Fitting a Helical Minibinder to a Treponema DUF5348 Protein

The surface covered by the binder on this target, a DUF5348 domain-containing protein from Treponema, is built from strands and loops. The strands present phenylalanine, isoleucine and leucine side chains along with a lysine and a glutamine, while the loops mix further phenylalanines with acidic residues.

Target sequence: MEKKEGILVFNEFDGKFAIAKDEQSFPFTNIEFGDNFEVKIGDEWVSTSLQISNDEKGNLVFKLKGIDYEGDLTGFDARI

Starting sequence of the 74-residue binder: SALEESIEELVQLVAYLIYYVDFFRRVRKRKLRRAKGGAGLERVREWSLARLRDIREIIGQIGRTIDRIERLLN

Co-folded model of the target and the binder:
């Protein structure tokens, strides 16, 4: 089964991260908390899931499990 | 350990629930302010019910995780 590939975006309507064909398209699938999906790091697809963490001010922020990246998660190449 | 991993999962789910309930509260308020007529209010109701189903699913996951922790303690 071929995975659906797109760009990681935030679906403000549903309040969930999602995958869309591009940043200006409606997402074709939401990512549920706990779902496994892949993001592209360099030339490699890396398995990950959403996690919640705290920033230095104590605010809740989303992270990608096992990926050393801080900041806005939108823009990653992603597939599920 | 499996026990420690399950407890961490519970922490993650509770944090997500707090986030998502706050999202629901804030966005519902905004949608109500912008709703026009009976059709607008009905769309907000339908959206709200969908979000409540999402919240119920998160709560379900919390319950299943608690059940797993209990089994690992016995």
């Amino acid at each position: 089964m071929e995975k659906k590939e797109g760009i990681l975006v935030f679906n403000e309507f549903d309040g969930k991260f999602a995958i869309a064909k591009d940043e200006q398209s409606f997402p074709f699938t939401n990512i549920e908390f706990g779902d496994n999906f892949e993001v592209k790091i360099g030339d490699e697809w890396v398995s990950t899931s959403l996690q919640i963490s705290n920033d230095e001010k104590g605010n809740l922020v989303f992270k990608l499990k096992g990926i050393d990246y801080e900041g806005d998660l939108t823009g990653f190449d992603a597939r599920i | 350990s499996a026990l420690e991993e399950s407890i961490e999962e519970l922490v993650q789910l509770v944090a997500y629930l707090i986030y998502y309930v706050d999202f629901f509260r804030r966005v519902r308020k905004r949608k109500l302010r912008r709703a026009k007529g009976g059709a607008g209010l009905e769309r907000v109701r339908e959206w709200s019910l969908a979000r409540l189903r999402d919240i119920r699913e998160i709560i379900g996951q919390i319950g299943r995780t608690i059940d797993r922790i209990e089994r690992l303690l016995n």

All structures and effects described here are computed predictions, not measurements. At the start, the binder's first helix lies across target Phe33, Gln51, Ile52 and Phe62 and the segment from Asp14 to Lys16. Its second helix meets target Phe13, Asp14 and Lys16. Each step changes the best binder so far, called the baseline, and is compared with it.

In step 1, weaker binding is computed for p.Phe23Asn + p.Leu41Lys. Binder Phe23, in the first helix, rests against target Asp14 and Gly15, whereas asparagine only grazes target Phe10 and Gly15. Binder position 41 has no lasting contact either way, so the lost ring is the likelier cause. New contacts from binder Ile18 and Arg51 do not rescue the pair, which is discarded.

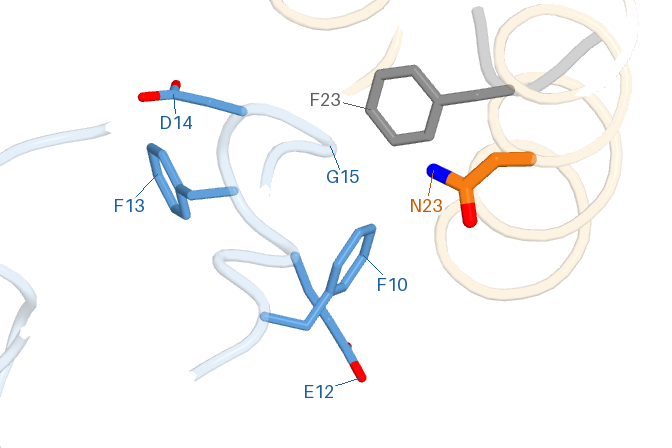
The p.Phe23Asn change, with the old side chain in gray, the new one in orange, and target Phe10 and Glu12 to Gly15 in blue. Each close-up shows one of several predicted models, with close polar atoms joined by dashes; the text counts only contacts that most of the models share.

In step 2, p.Arg51Pro sends predicted affinity down. Binder Arg51, in the second helix, forms a salt bridge with target Asp14. Proline loses that contact, and the hydrogen bond from binder Trp47 to the target Phe13 backbone also disappears, perhaps because proline distorts the helix. Arginine stays.

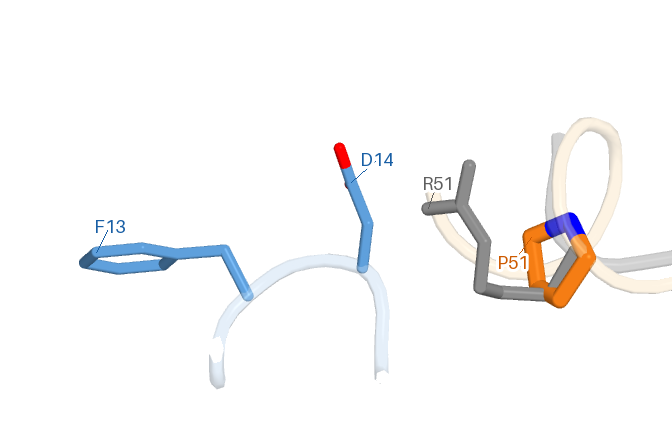
The p.Arg51Pro change beside target Phe13 and Asp14.

In step 3, the binder with p.Phe23Trp + p.Gln61Arg is predicted to outbind the baseline by a wide margin. Trp23 covers target Asp14 and Gly15 with a broader ring system, which may suit the backbone that a glycine leaves exposed. In the second helix, Arg61 hydrogen-bonds to the backbone of target Phe33, a residue that glutamine only brushed. Binder Ile18 and Tyr19 also gain packing against target Leu60, although binder Tyr20 leaves target Lys16. The credit cannot be divided between the changes, and both enter the baseline.

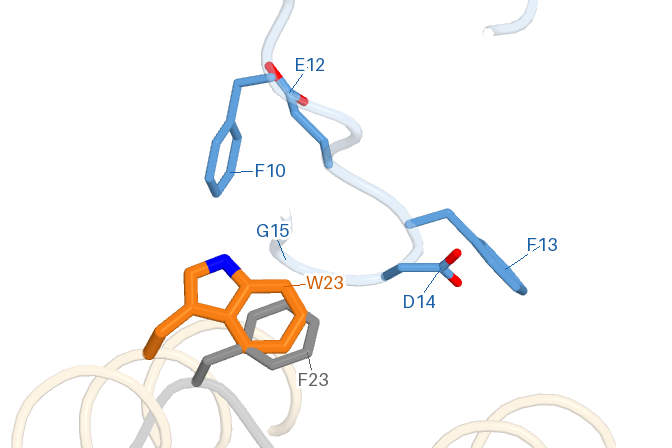
The p.Phe23Trp change near target Phe10, Asp14 and Gly15.

In step 4, introducing p.Trp23His + p.Gly60Glu sharply lowers predicted affinity. The smaller, more polar histidine keeps contact with target Gly15 but trades Asp14 for Phe10. Binder position 60 has no stable contact before or after, which suggests that losing tryptophan matters more. Neither change is kept.

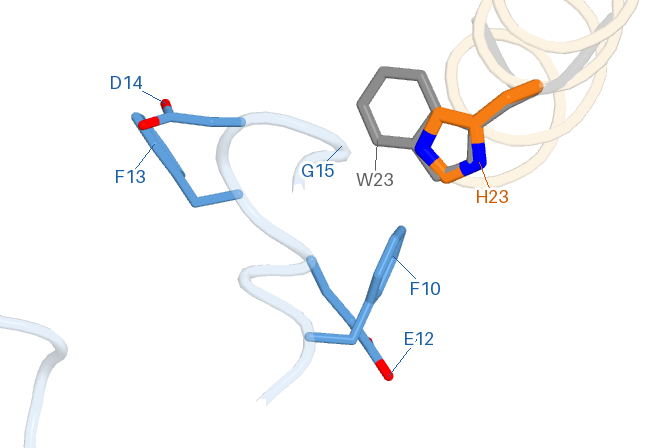
The p.Trp23His change near target Phe10, Asp14 and Gly15.

In step 5, the p.Trp47Phe + p.Arg51Gln variant's modelled binding falls short of the baseline. Binder Trp47 lies against target Phe13 and hydrogen-bonds to its backbone, but phenylalanine has no side-chain donor and hardly reaches it. Neutral Gln51 gives up the salt bridge to target Asp14. Either loss could loosen the hold on this loop, and the baseline stands.

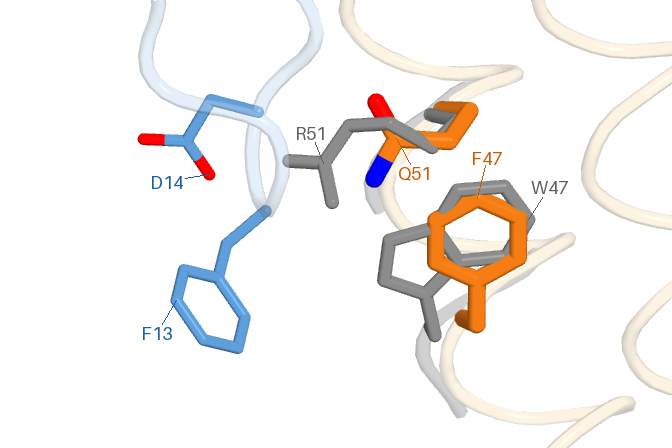
The p.Trp47Phe + p.Arg51Gln changes beside target Phe13 and Asp14.

In step 6, the calculation for p.Tyr16Leu + p.Ile18Phe gives weaker binding. These first-helix positions keep their partners: target Phe33, Ile52 and Phe62 for position 16, and target Leu60 for position 18. Farther away, binder Tyr20 gains packing against target Asp14 while binder Arg51 loses its salt bridge. The local contacts do not explain the decline, and the pair is dropped.

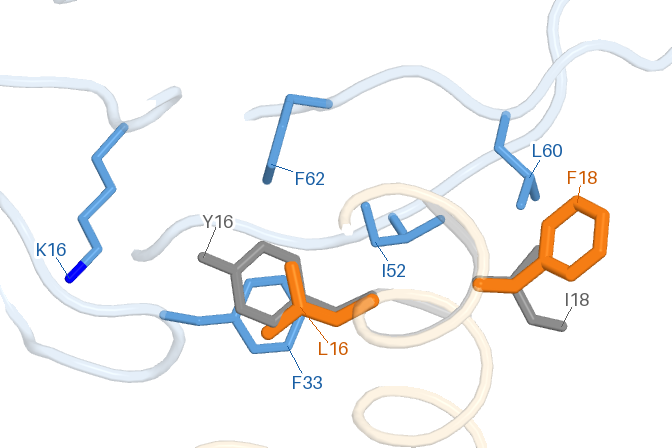
The p.Tyr16Leu + p.Ile18Phe changes among target Phe33, Ile52, Leu60 and Phe62.

In step 7, p.Gln12Leu + p.Ala15Val sends predicted affinity far down. Binder Gln12, in the first helix, touches target Phe33 and Gln51 and hydrogen-bonds to the Ile52 backbone; leucine retains only the Phe33 contact. Val15 still meets target Ile52, but binder Ile18 loses target Leu60. The missing hydrogen bond is a plausible cause, as is crowding by valine. Both changes are set aside.

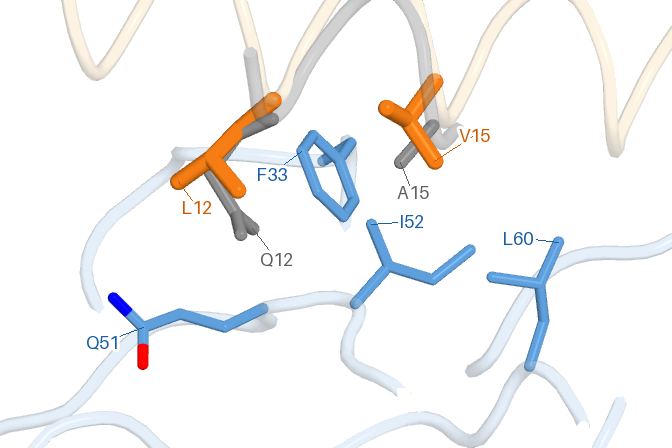
The p.Gln12Leu + p.Ala15Val changes with target Phe33, Gln51, Ile52 and Leu60.

In step 8, the binder with p.Tyr20Asn is expected to underperform the baseline. Tyrosine reaches from the first helix to hydrogen-bond with the target Asp14 backbone and lie against Gly15. Asparagine, apparently too short, only skims Gly15, and the salt bridge between binder Asp54 and target Lys16 is lost too. Tyrosine stays.

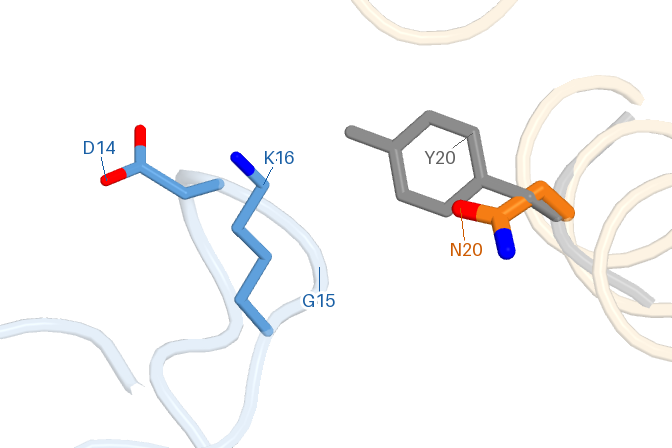
The p.Tyr20Asn change beside target Asp14, Gly15 and Lys16.

In step 9, introducing p.Asp54His raises predicted affinity. This second-helix position exchanges its salt bridge with target Lys16 for packing against the same residue, while binder Arg51 loses its packing against target Asp14. Exposed salt bridges often contribute little, and removing a negative charge near target Asp14 and Glu32 may help. His54 joins the baseline.

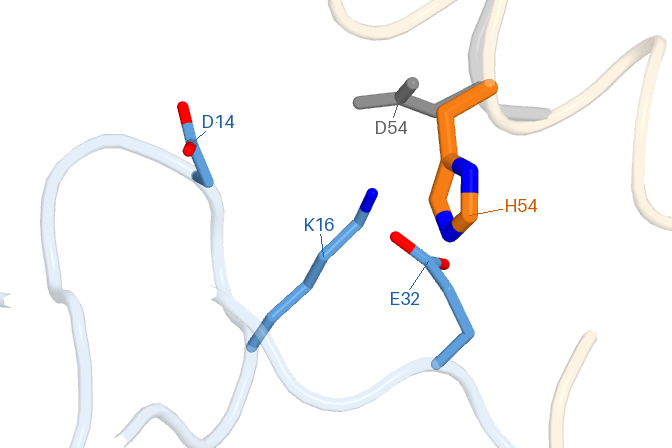
The p.Asp54His change with target Asp14, Lys16 and Glu32.

In step 10, the p.Trp23Thr variant's modelled binding falls far below the baseline. Threonine makes no lasting contact where tryptophan covered target Asp14 and Gly15. This change comes alone, so the loss traces to position 23, probably because a small side chain cannot span the gap. Tryptophan is retained.

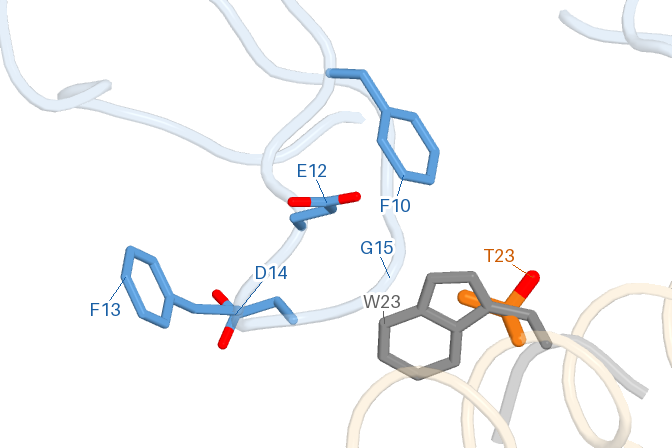
The p.Trp23Thr change near target Phe10, Asp14 and Gly15.

In step 11, much weaker binding is computed for p.Tyr19Phe + p.Trp23His. In the first helix, Phe19 keeps target Phe62 and gains Phe10, but loses tyrosine's contacts with Ile52 and Leu60. His23 leaves target Asp14 for Phe10 and Glu12, hydrogen-bonding to the Glu12 backbone, and binder Arg30 forms a salt bridge with that glutamate. The new polar contacts seem not to repay the lost packing, and the pair is discarded.

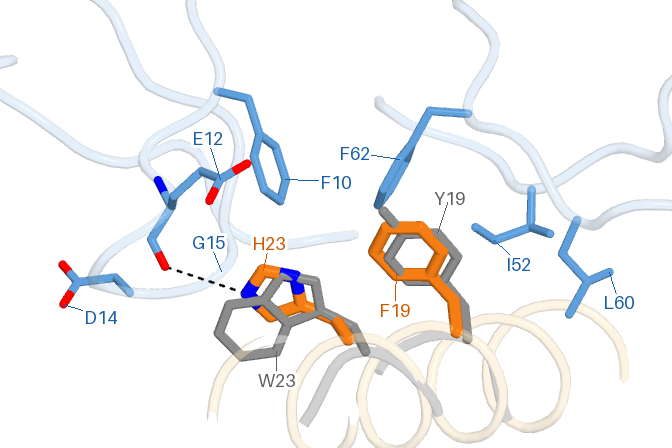
The p.Tyr19Phe + p.Trp23His changes among target Phe10, Glu12, Asp14, Ile52, Leu60 and Phe62.

In step 12, p.Tyr20Gln + p.Trp23His brings predicted affinity steeply down. Gln20 hydrogen-bonds to the backbone of target Gly15 instead of Asp14, and His23 again bonds to the target Glu12 backbone. Both positions thus let go of Asp14, which may explain the decline, although their effects cannot be separated. The baseline stands.

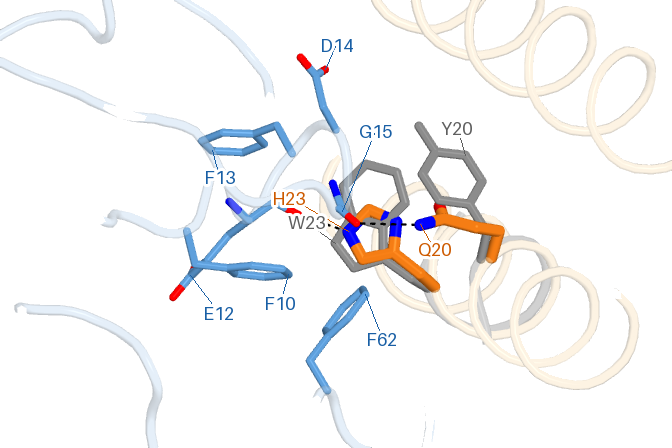
The p.Tyr20Gln + p.Trp23His changes near target Glu12, Asp14 and Gly15.

In step 13, the binder with p.Asn74Gln is predicted to roughly match the baseline. The position lies in a loop at the binder's C terminus, where neither amide engages the target steadily. Asparagine stays.

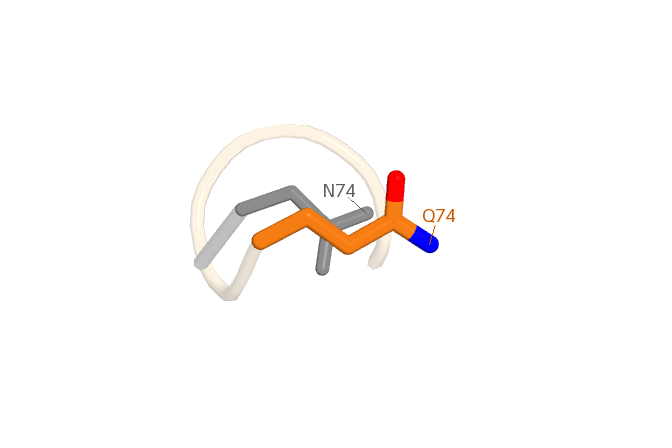
The p.Asn74Gln change, with no target residue close enough to be drawn.

In step 14, introducing p.Trp23Lys greatly lowers predicted affinity. Lysine lies against target Phe10, abandons Asp14 and Gly15, and forms no salt bridge with the acidic loop. Length and positive charge appear to be poor substitutes for a broad ring, and the change is dropped.

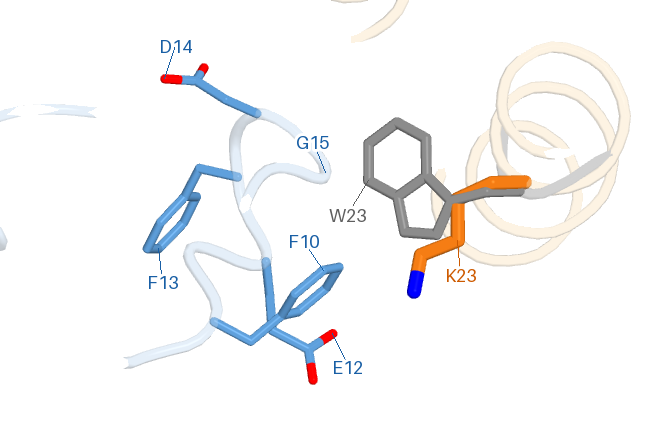
The p.Trp23Lys change near target Phe10, Glu12, Asp14 and Gly15.

In step 15, the p.Tyr19Trp variant's modelled binding surpasses the baseline. Tryptophan keeps tyrosine's contacts with target Leu60 and Phe62 and exchanges Ile52 for Phe10. Its larger ring system probably spans this hydrophobic patch better, since the phenylalanine of step 11 reached Phe10 without holding Leu60. Trp19 is carried forward.

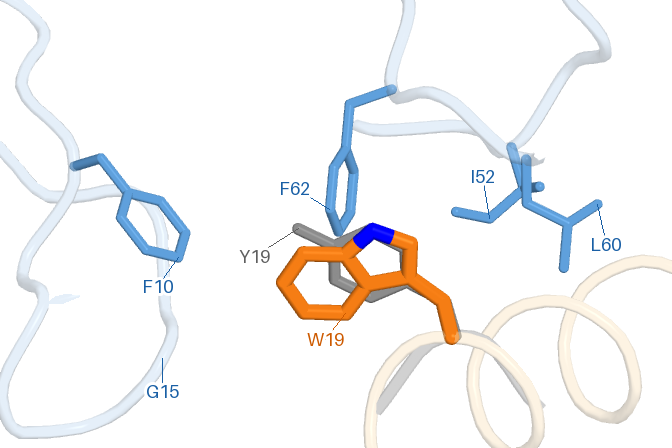
The p.Tyr19Trp change among target Phe10, Ile52, Leu60 and Phe62.

In step 16, the calculation for p.Tyr16Gly + p.Trp23Asn gives far weaker binding. The changes remove the rings that covered target Phe33 and Phe62 and target Asp14 and Gly15, and glycine may also destabilize the helix. The binder can no longer be placed reliably on the target, so its new contacts are unknown. Neither change is kept.

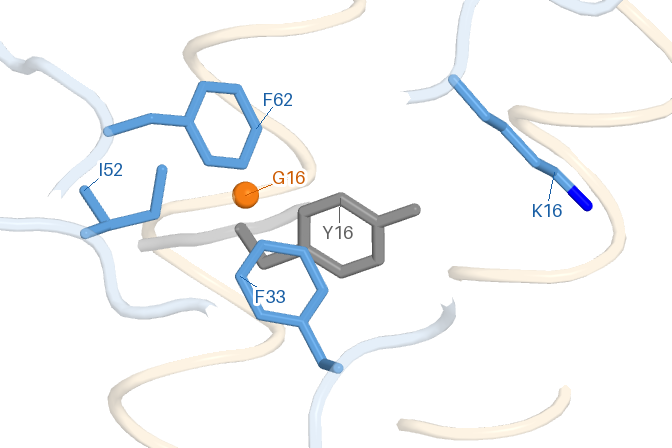
The p.Tyr16Gly change with target Lys16, Phe33, Ile52 and Phe62.

The best design is therefore that of step 15, which carries p.Tyr19Trp + p.Phe23Trp + p.Asp54His + p.Gln61Arg. Its interface is modelled with confidence, and it is predicted to bind far better than the starting design.

Final sequence: SALEESIEELVQLVAYLIWYVDWFRRVRKRKLRRAKGGAGLERVREWSLARLRHIREIIGRIGRTIDRIERLLN

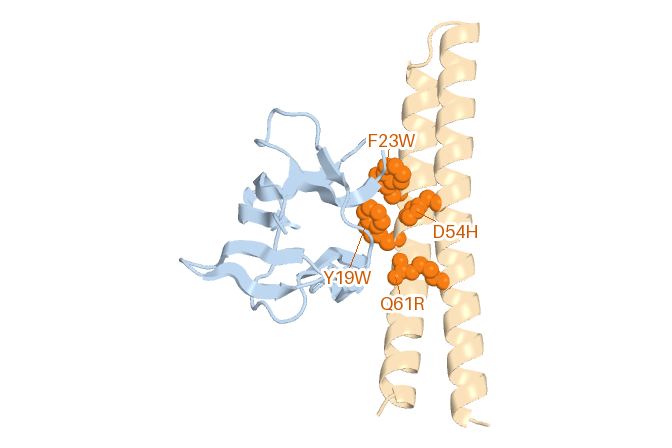
The final complex, with the target in pale blue, the binder in pale orange, and the side chains that differ from the start as orange spheres.

For this target, the predictions favor a first helix with a broad aromatic face: binder Trp23 over target Asp14 and Gly15, binder Trp19 across target Phe10, Leu60 and Phe62, and binder Tyr20 reaching the target Asp14 backbone. On the evidence of paired changes, they also favor keeping binder Gln12 for its backbone hydrogen bond, with Ala15, Tyr16 and Ile18 against the target's hydrophobic side chains. In the second helix, the preferred arrangement has Trp47 and Arg61 donating hydrogen bonds to the backbone at target Phe13 and Phe33, Arg51 pairing with target Asp14, and histidine rather than aspartate at position 54, beside target Lys16. The predictions disfavor small polar or flexible charged residues at binder position 23, a short side chain at 20, proline at 51, and trading aromatic packing for polar contacts with target Glu12.